The target is a type II toxin-antitoxin system HicA family toxin from the Terrabacteria group, possibly a single domain of it: MLRARDADRALVGKLGFEKTESHHHVYRLWLQGTLVARTFVSHGERGLSPYHIAQMARQMHLSAQEFTAAVRCPLTRQQYLELLQERIPNLEIGEE

The starting binder is a 112-residue nanobody (VHH): EVQLVESGGGLVQAGGSLRLSCVASGIVLIGFRMAWYRQPPGNERDWVATIEDGSTEYADSVKGRFTVSRDNAKNTLYLQMNSLEPEDTATYYCWDGMDEIWGQGTLVTVSS

Co-folded model of the target and the binder:
Amino acid sequence: MLRARDADRALVGKLGFEKTESHHHVYRLWLQGTLVARTFVSHGERGLSPYHIAQMARQMHLSAQEFTAAVRCPLTRQQYLELLQERIPNLEIGEE
Amino acid sequence: EVQLVESGGGLVQAGGSLRLSCVASGIVLIGFRMAWYRQPPGNERDWVATIEDGSTEYADSVKGRFTVSRDNAKNTLYLQMNSLEPEDTATYYCWDGMDEIWGQGTLVTVSS
């Protein structure tokens, strides 16, 4: 079971997402001034259900397995950026 | 700076068709939940359709007549409107609800 706190740490601390507060915890990834990924977790949520994991993964352009890898360990920021470059048409990352 | 710019509105006879476009800049539309709303003259904005990851939803009043779609390479959202009726007359807006971003709107007038 993935915990929301572990996802928060991975998104913000490893993957470079910006966190803001509204009706939800909202996470946004900005690359070269463009909003590329946006996902959220409800306030007070502790564990991520399989449905929430799948939703967050899609919003980050990942499979659920890749999302889990990003939260737990082996998927790095550089690997994530490479996946984004591959999956989003015409994306400019600034680093080649 | 995220911007949404609608186009494709105009005057059309009842029974006719129009395709609206929404070109986005500063945001990548792929994977994002986007919607169309409309505001009839003198009324509030009403939800029309939503698209997220190829999954679509429609207001009952437009089901079977309207189709929302997206061209990821052009970063453009479309609304295909068929079998138009006078009550479809409205200013149509595309919308990104999480960041509450609206386009400027495009006017559709359906004459009887």

The site spans target strands carrying Arg28, Trp30 and the stretch from Thr34 to Phe40, helices carrying Arg58, Gln59 and Arg87, and loops carrying His61, Ile88, Pro89 and Asn90. Numbering is sequential along each chain and follows no antibody scheme. All structures and binding effects here are computed, not measured.

At the outset, the binder's CDR1 lies along a target strand, with Gly26 and Val28 forming backbone hydrogen bonds to the backbone of Leu35. In CDR2, Asp53 makes a salt bridge with the target's Arg58. In CDR3, Asp96 pairs with the target's Arg38, and Asp99 with its Arg28 and Arg38. Each step edits the reference, meaning the best design so far, and is compared with it.

Step 1 is F32Y in CDR1, and it is predicted to improve binding. The binder's Phe32 packs against the target's Leu35, Val36, Ala37 and Arg38. Tyr32 keeps Ala37 and Arg38, trades the others for Gln59 and His61, and hydrogen-bonds to His61 and the backbones of Arg38 and Gln59. The binder's Ile27 and Val28 also gain contact with Arg38. The added hydroxyl probably lets the ring use polar partners that phenylalanine cannot. Tyr32 enters the reference.

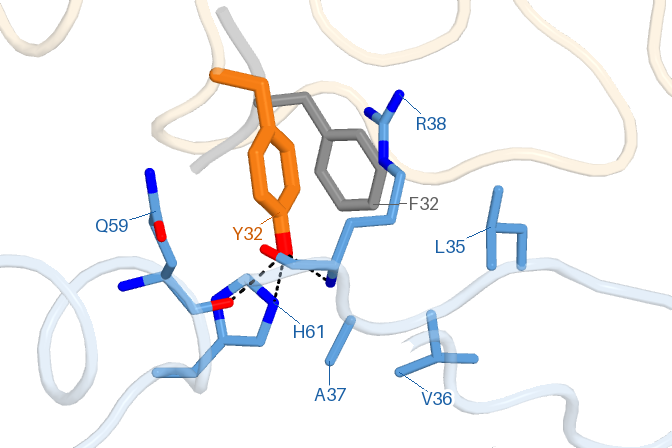
F32Y, with the old side chain in gray, the new one in orange and target residues, including Arg38, Gln59 and His61, in blue. The close-ups each come from a single predicted structure, whose polar contacts are dashed; the text counts only contacts that most of the models share.

Step 2 combines V28E and I30M in CDR1, and predicted affinity decreases sharply. In the reference, Val28 rests on the target's Val36 and Ile88, and Ile30 also touches Ile88. The variant cannot be placed reliably on the target. A carboxylate against this hydrophobic patch is a plausible cause, although the paired edits prevent firm attribution. Neither is kept.

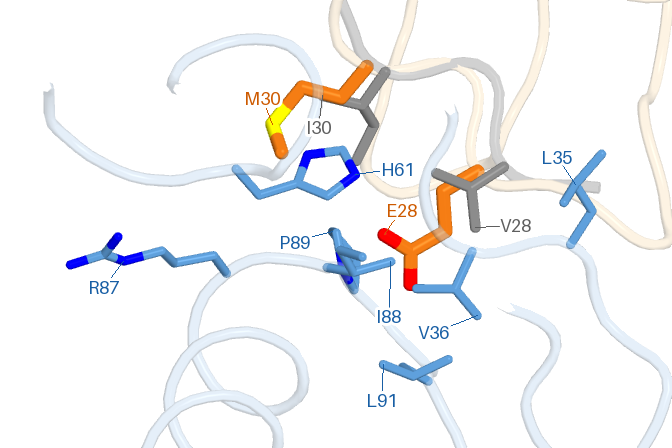
V28E and I30M overlaid on the reference pose, near target Val36, His61 and Ile88.

Step 3 makes V28Y alone, which is computed to be strongly unfavorable. Again no dependable pose emerges. The binder's Val28 combines compact packing with backbone hydrogen bonds to the target's Leu35 and Arg38, and a large ring may be hard to fit without disturbing that arrangement. Valine stays.

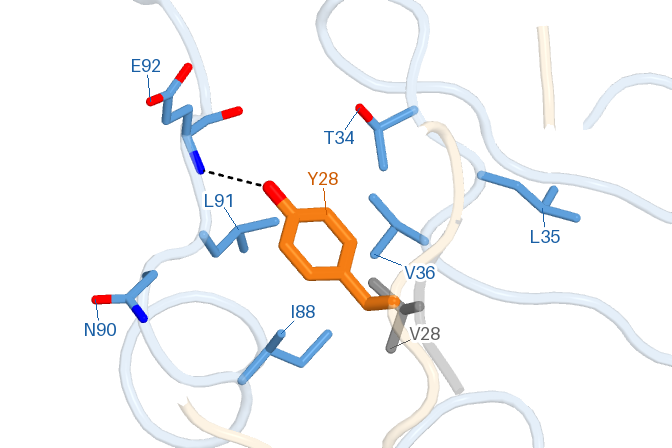
V28Y near target Thr34, Leu35, Val36 and Ile88.

In step 4, I30M and G31N together are predicted to boost binding. Met30 retains isoleucine's packing on the target's Ile88 and also reaches His61. Where Gly31 has no stable contact, Asn31 packs on the target's Arg58, exchanges hydrogen bonds with it involving each residue's backbone, and hydrogen-bonds to His61. The binder's Glu52 gains a salt bridge with Arg58 too. A flexible hydrophobe and a small amide seem to suit this mixed surface, though their shares cannot be separated. Both are carried forward.

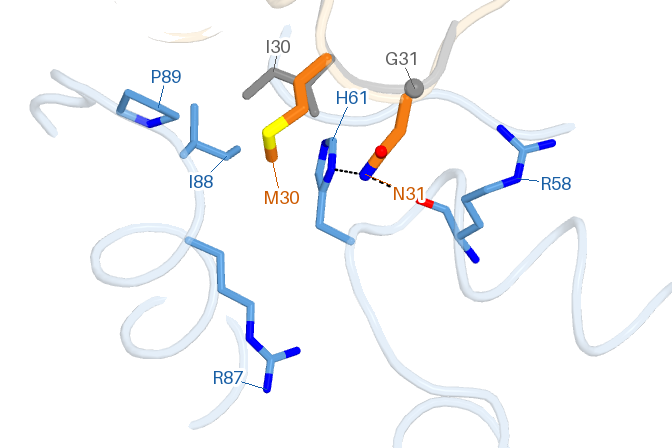
I30M and G31N with target Arg58, His61 and Ile88.

Step 5 turns to CDR3 with D99H, and the edit is predicted to impair binding. Asp99 forms salt bridges with the target's Arg28 and Arg38. His99 hydrogen-bonds to Arg28 and packs on Arg28, Trp30 and Leu35, but the added packing apparently does not repay the lost charge pairing. The reference is unchanged.

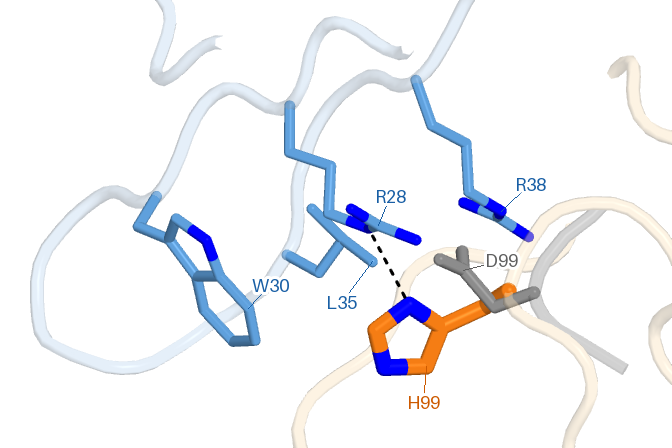
D99H beside target Arg28, Trp30, Leu35 and Arg38.

Step 6 introduces G26E and I27E in CDR1, a pair computed to be highly unfavorable. The reference uses the backbone of Gly26 to bond with the target's Leu35, and Ile27 to pack on Leu35 and Arg38. The variant's placement is too uncertain to read contacts from. Even with arginines nearby, acids may be poor substitutes where the job is backbone pairing and nonpolar packing. Both edits are dropped.

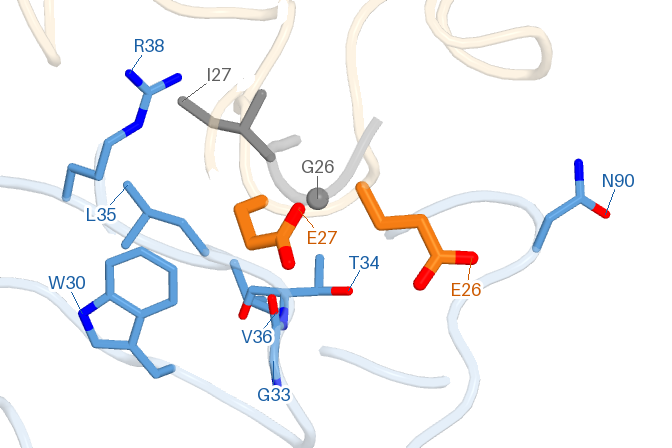
G26E and I27E overlaid on the reference pose, near target Trp30, Leu35 and Arg38.

With V28Y and M98E in step 7, predicted affinity falls steeply. Tyr28 keeps the backbone bond to the target's Leu35 and spreads over Thr34, Val36, Ile88 and Leu91, but loses the bond to Arg38. In CDR3, Glu98 retains methionine's packing on the target's Arg38 and Phe40, loses Thr39 and forms no salt bridge. The binder's Met30 also leaves His61, and its Tyr32 leaves Ala37. Since V28Y is already costly alone, little can be concluded about Glu98. Neither is adopted.

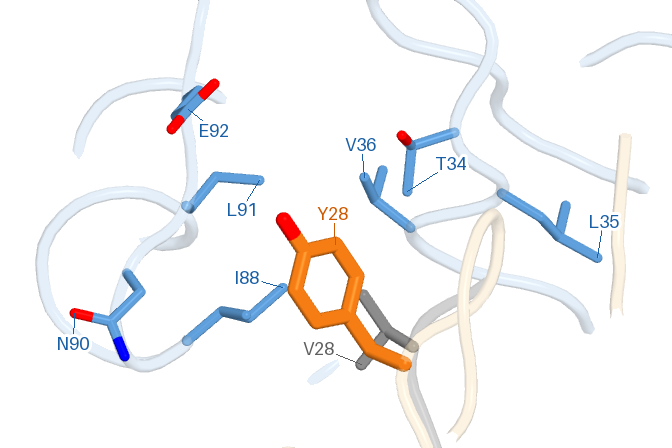
V28Y among target Thr34, Val36, Ile88 and Leu91.

Step 8 pairs G26S with D99P and is predicted to diminish binding. Ser26 preserves the backbone bond to the target's Leu35. Pro99 merely packs on Leu35, giving up the salt bridges to Arg28 and Arg38, and the binder's Tyr32 loses its contact with Ala37 and its hydrogen bond to His61. The missing acid is the likelier cause, in line with step 5. The reference stands.

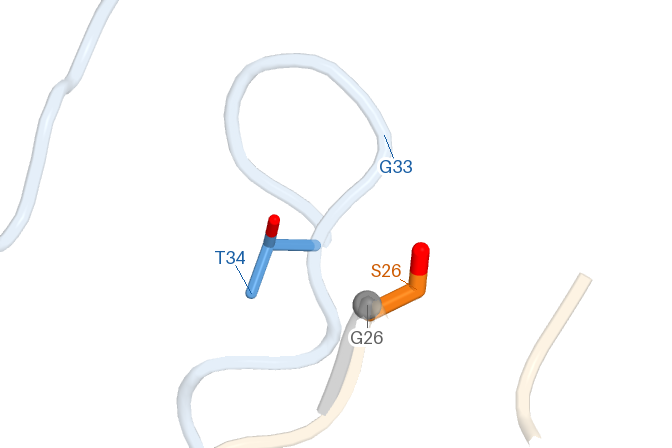
G26S next to target Gly33 and Thr34.

Step 9, I27M with N31D, is computed to be unfavorable. Met27 still touches the target's Leu35 but, unlike isoleucine, misses Arg38. Asp31 keeps hydrogen bonds to the target's Arg58 and His61, yet loses the one to the Arg58 backbone, as expected when an amide donor becomes a carboxylate. It gains no salt bridge, and the binder's Asp53 loses its own with Arg58. Either edit could be responsible, and both are set aside.

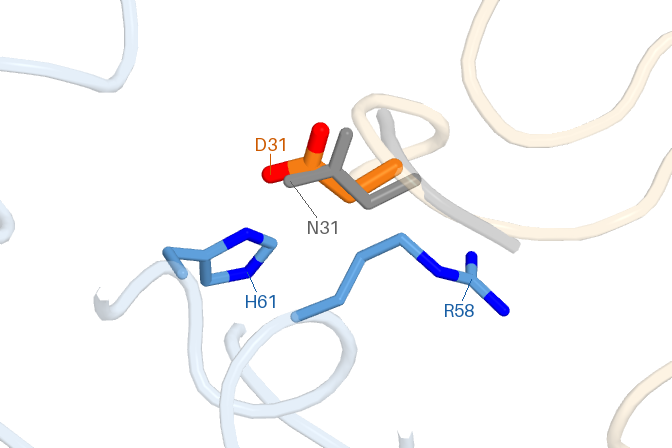
N31D with target Arg58 and His61.

Step 10 brings N31Q and D99K, which are predicted to impair binding severely. No reliable complex is obtained. Glutamine lengthens an amide that already reaches the target's Arg58 and His61, while lysine puts a positive charge where Asp99 pairs with the target's Arg28 and Arg38. Repulsion is a reasonable suspect, but the edits are not separated. Asn31 and Asp99 remain.

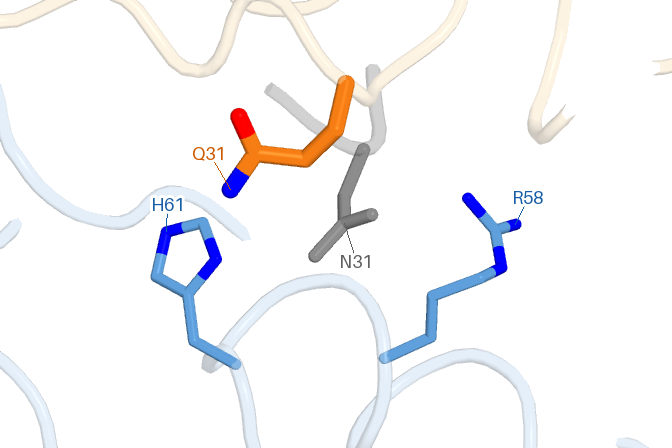
N31Q overlaid on the reference pose, beside target Arg58 and His61.

For Y32G and D96S in step 11, predicted affinity decreases greatly. Gly32 offers none of tyrosine's packing or hydrogen bonding with the target's Arg38, Gln59 and His61. Ser96 lacks aspartate's salt bridge to Arg38 and finds no lasting partner. The binder's Ile27 and Val28 lose hold of Arg38 as well, and new contacts from Met30 and Met98 do not appear to compensate. The variant is discarded.

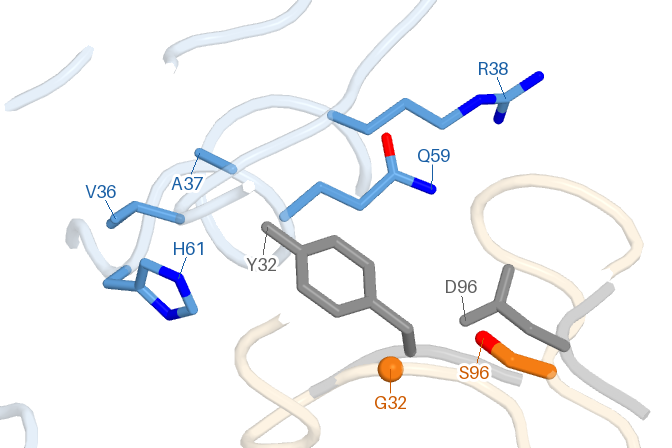
Y32G and D96S near target Ala37, Arg38, Gln59 and His61.

Step 12 joins V28Y to D96Q, and the combination is computed to be very unfavorable. The binder has no well-defined position on the target. It carries the bulky ring from step 3, and neutral glutamine cannot reproduce the salt bridge from Asp96 to the target's Arg38. The ring alone could account for the result. Neither edit is retained.

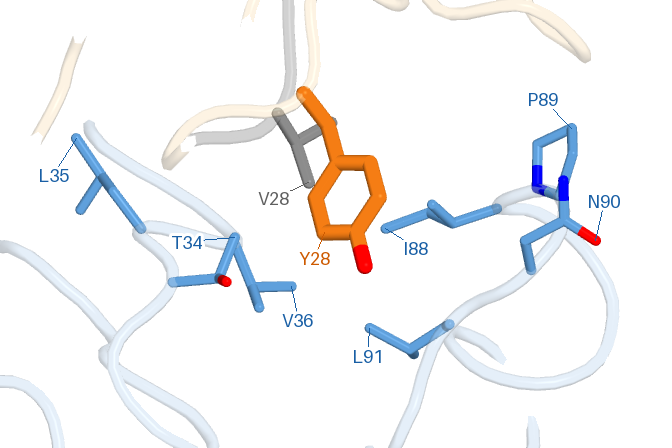
V28Y with target Leu35, Val36, Ile88 and Leu91.

In step 13, V28I and D99M are predicted to diminish binding. Ile28 keeps all of valine's contacts and adds the target's Thr34. Met99 lies against the target's Arg28, Leu35 and Arg38 but cannot form aspartate's salt bridges. The contacts point toward the lost charge, without ruling out a cost from isoleucine. The reference stays as it is.

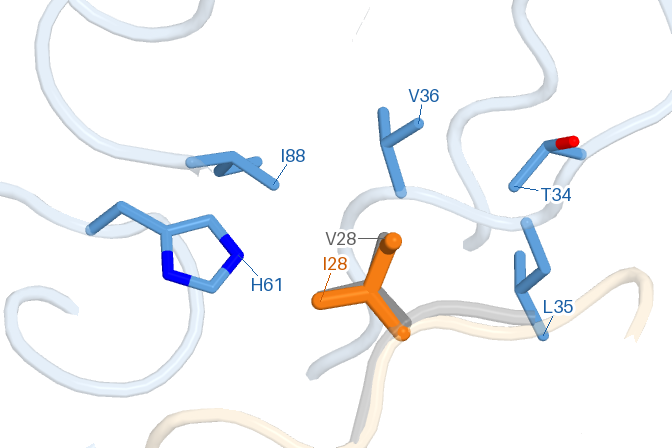
V28I beside target Thr34, Val36 and Ile88.

Step 14 makes G26K and D99E, and predicted affinity increases. Lys26 keeps the backbone bond to the target's Leu35 and shows no new contact. Glu99 retains the salt bridge to the target's Arg28, gives up the one to Arg38, and packs on Arg28, Leu35 and Arg38. The binder's Tyr32 loses its contact with Ala37. The longer acid may combine charge pairing with packing, though lysine's contribution is unknown. Both edits join the reference.

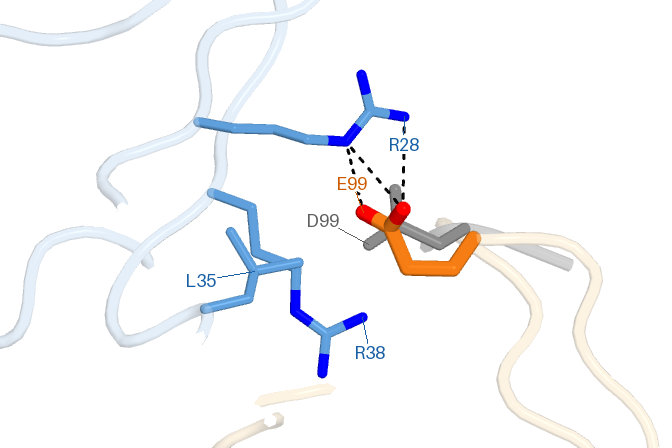
D99E with target Arg28, Leu35 and Arg38.

Step 15 applies V28I and Y32F, which are predicted to impair binding. Ile28 again adds the target's Thr34, but here lacks the backbone bond to Arg38. Phe32 still packs on the target's Arg38 and Gln59, while tyrosine's hydrogen bonds and His61 contact disappear, and the binder's Met30 also leaves His61. This fits the value of the hydroxyl inferred in step 1, although isoleucine may share the cost. Val28 and Tyr32 stay.

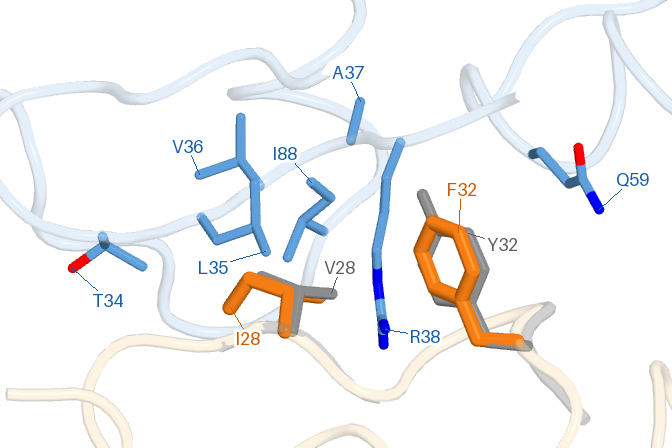
V28I and Y32F with target Val36, Arg38, Gln59 and Ile88.

L29D and E99L, in step 16, are computed to be markedly unfavorable. The variant yields no trustworthy pose. Leucine at 99 removes the acid paired with the target's Arg28. The binder's Leu29 only grazes the target's Arg38, so its contacts explain little, though aspartate there might disturb the shape of CDR1. Both edits are left behind.

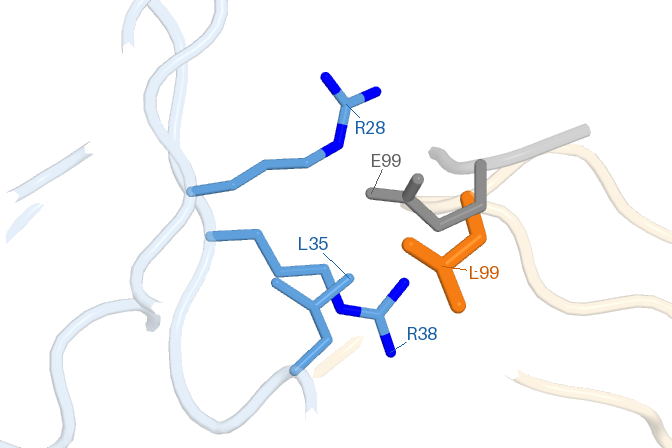
E99L overlaid on the reference pose, near target Arg28, Leu35 and Arg38.

Step 17 is D96I alone, and predicted affinity decreases. Asp96 makes a salt bridge with the target's Arg38, whereas Ile96 has no consistent contact. The binder's Ile27 and Val28 also lose Arg38, and Tyr32 loses its hydrogen bond to His61, despite new contacts from Met30 and Met98. Asp96 may therefore hold Arg38 in position for CDR1, and it is kept.

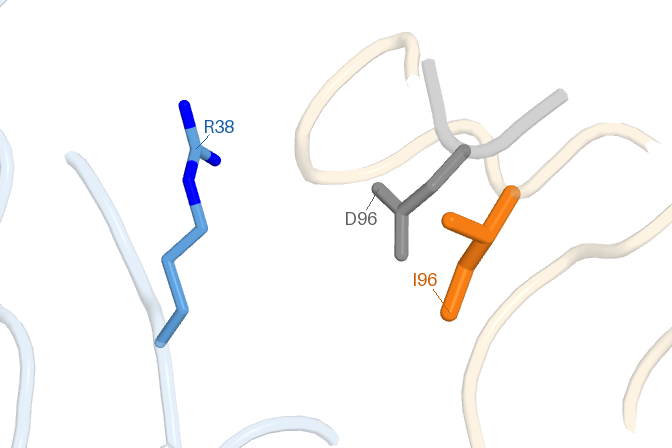
D96I beside target Arg38.

The best design overall comes from step 14 and carries G26K, I30M, G31N, F32Y and D99E. Its interface is modelled with confidence, and its predicted binding is far better than that of the starting nanobody.

Its sequence is: EVQLVESGGGLVQAGGSLRLSCVASKIVLMNYRMAWYRQPPGNERDWVATIEDGSTEYADSVKGRFTVSRDNAKNTLYLQMNSLEPEDTATYYCWDGMEEIWGQGTLVTVSS

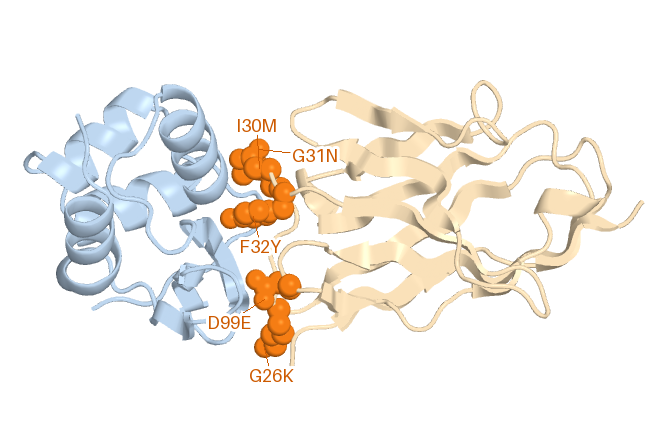
The final complex, with the target in pale blue, the binder in pale orange and the side chains that differ from the start as orange spheres.

Against this target, the predictions favor a CDR1 that pairs with the backbone of Leu35 through binder positions 26 and 28. Position 26 can make that bond as glycine, serine or lysine. Beside it, the preferred side chains are hydrophobic: Ile27 on the target's Leu35 and Arg38, a compact Val28 on its Val36 and Ile88, and Met30 reaching its Ile88 and His61. The more polar surface around the target's Arg58, Gln59 and His61 is best served by a short amide at binder position 31 and a tyrosine, with its hydroxyl, at 32.

The predictions also favor acids facing the target's arginines: Asp96 for Arg38, an acid at 99 for Arg28 (glutamate in the best design), and Glu52 for Arg58, although position 52 is never varied. They argue against tyrosine at 28, losing the hydroxyl at 32, and trading the charge at 96 or 99 for a neutral side chain, even one that adds packing. On the weaker evidence of paired edits, they also discourage a positive charge at 99 and acids within CDR1.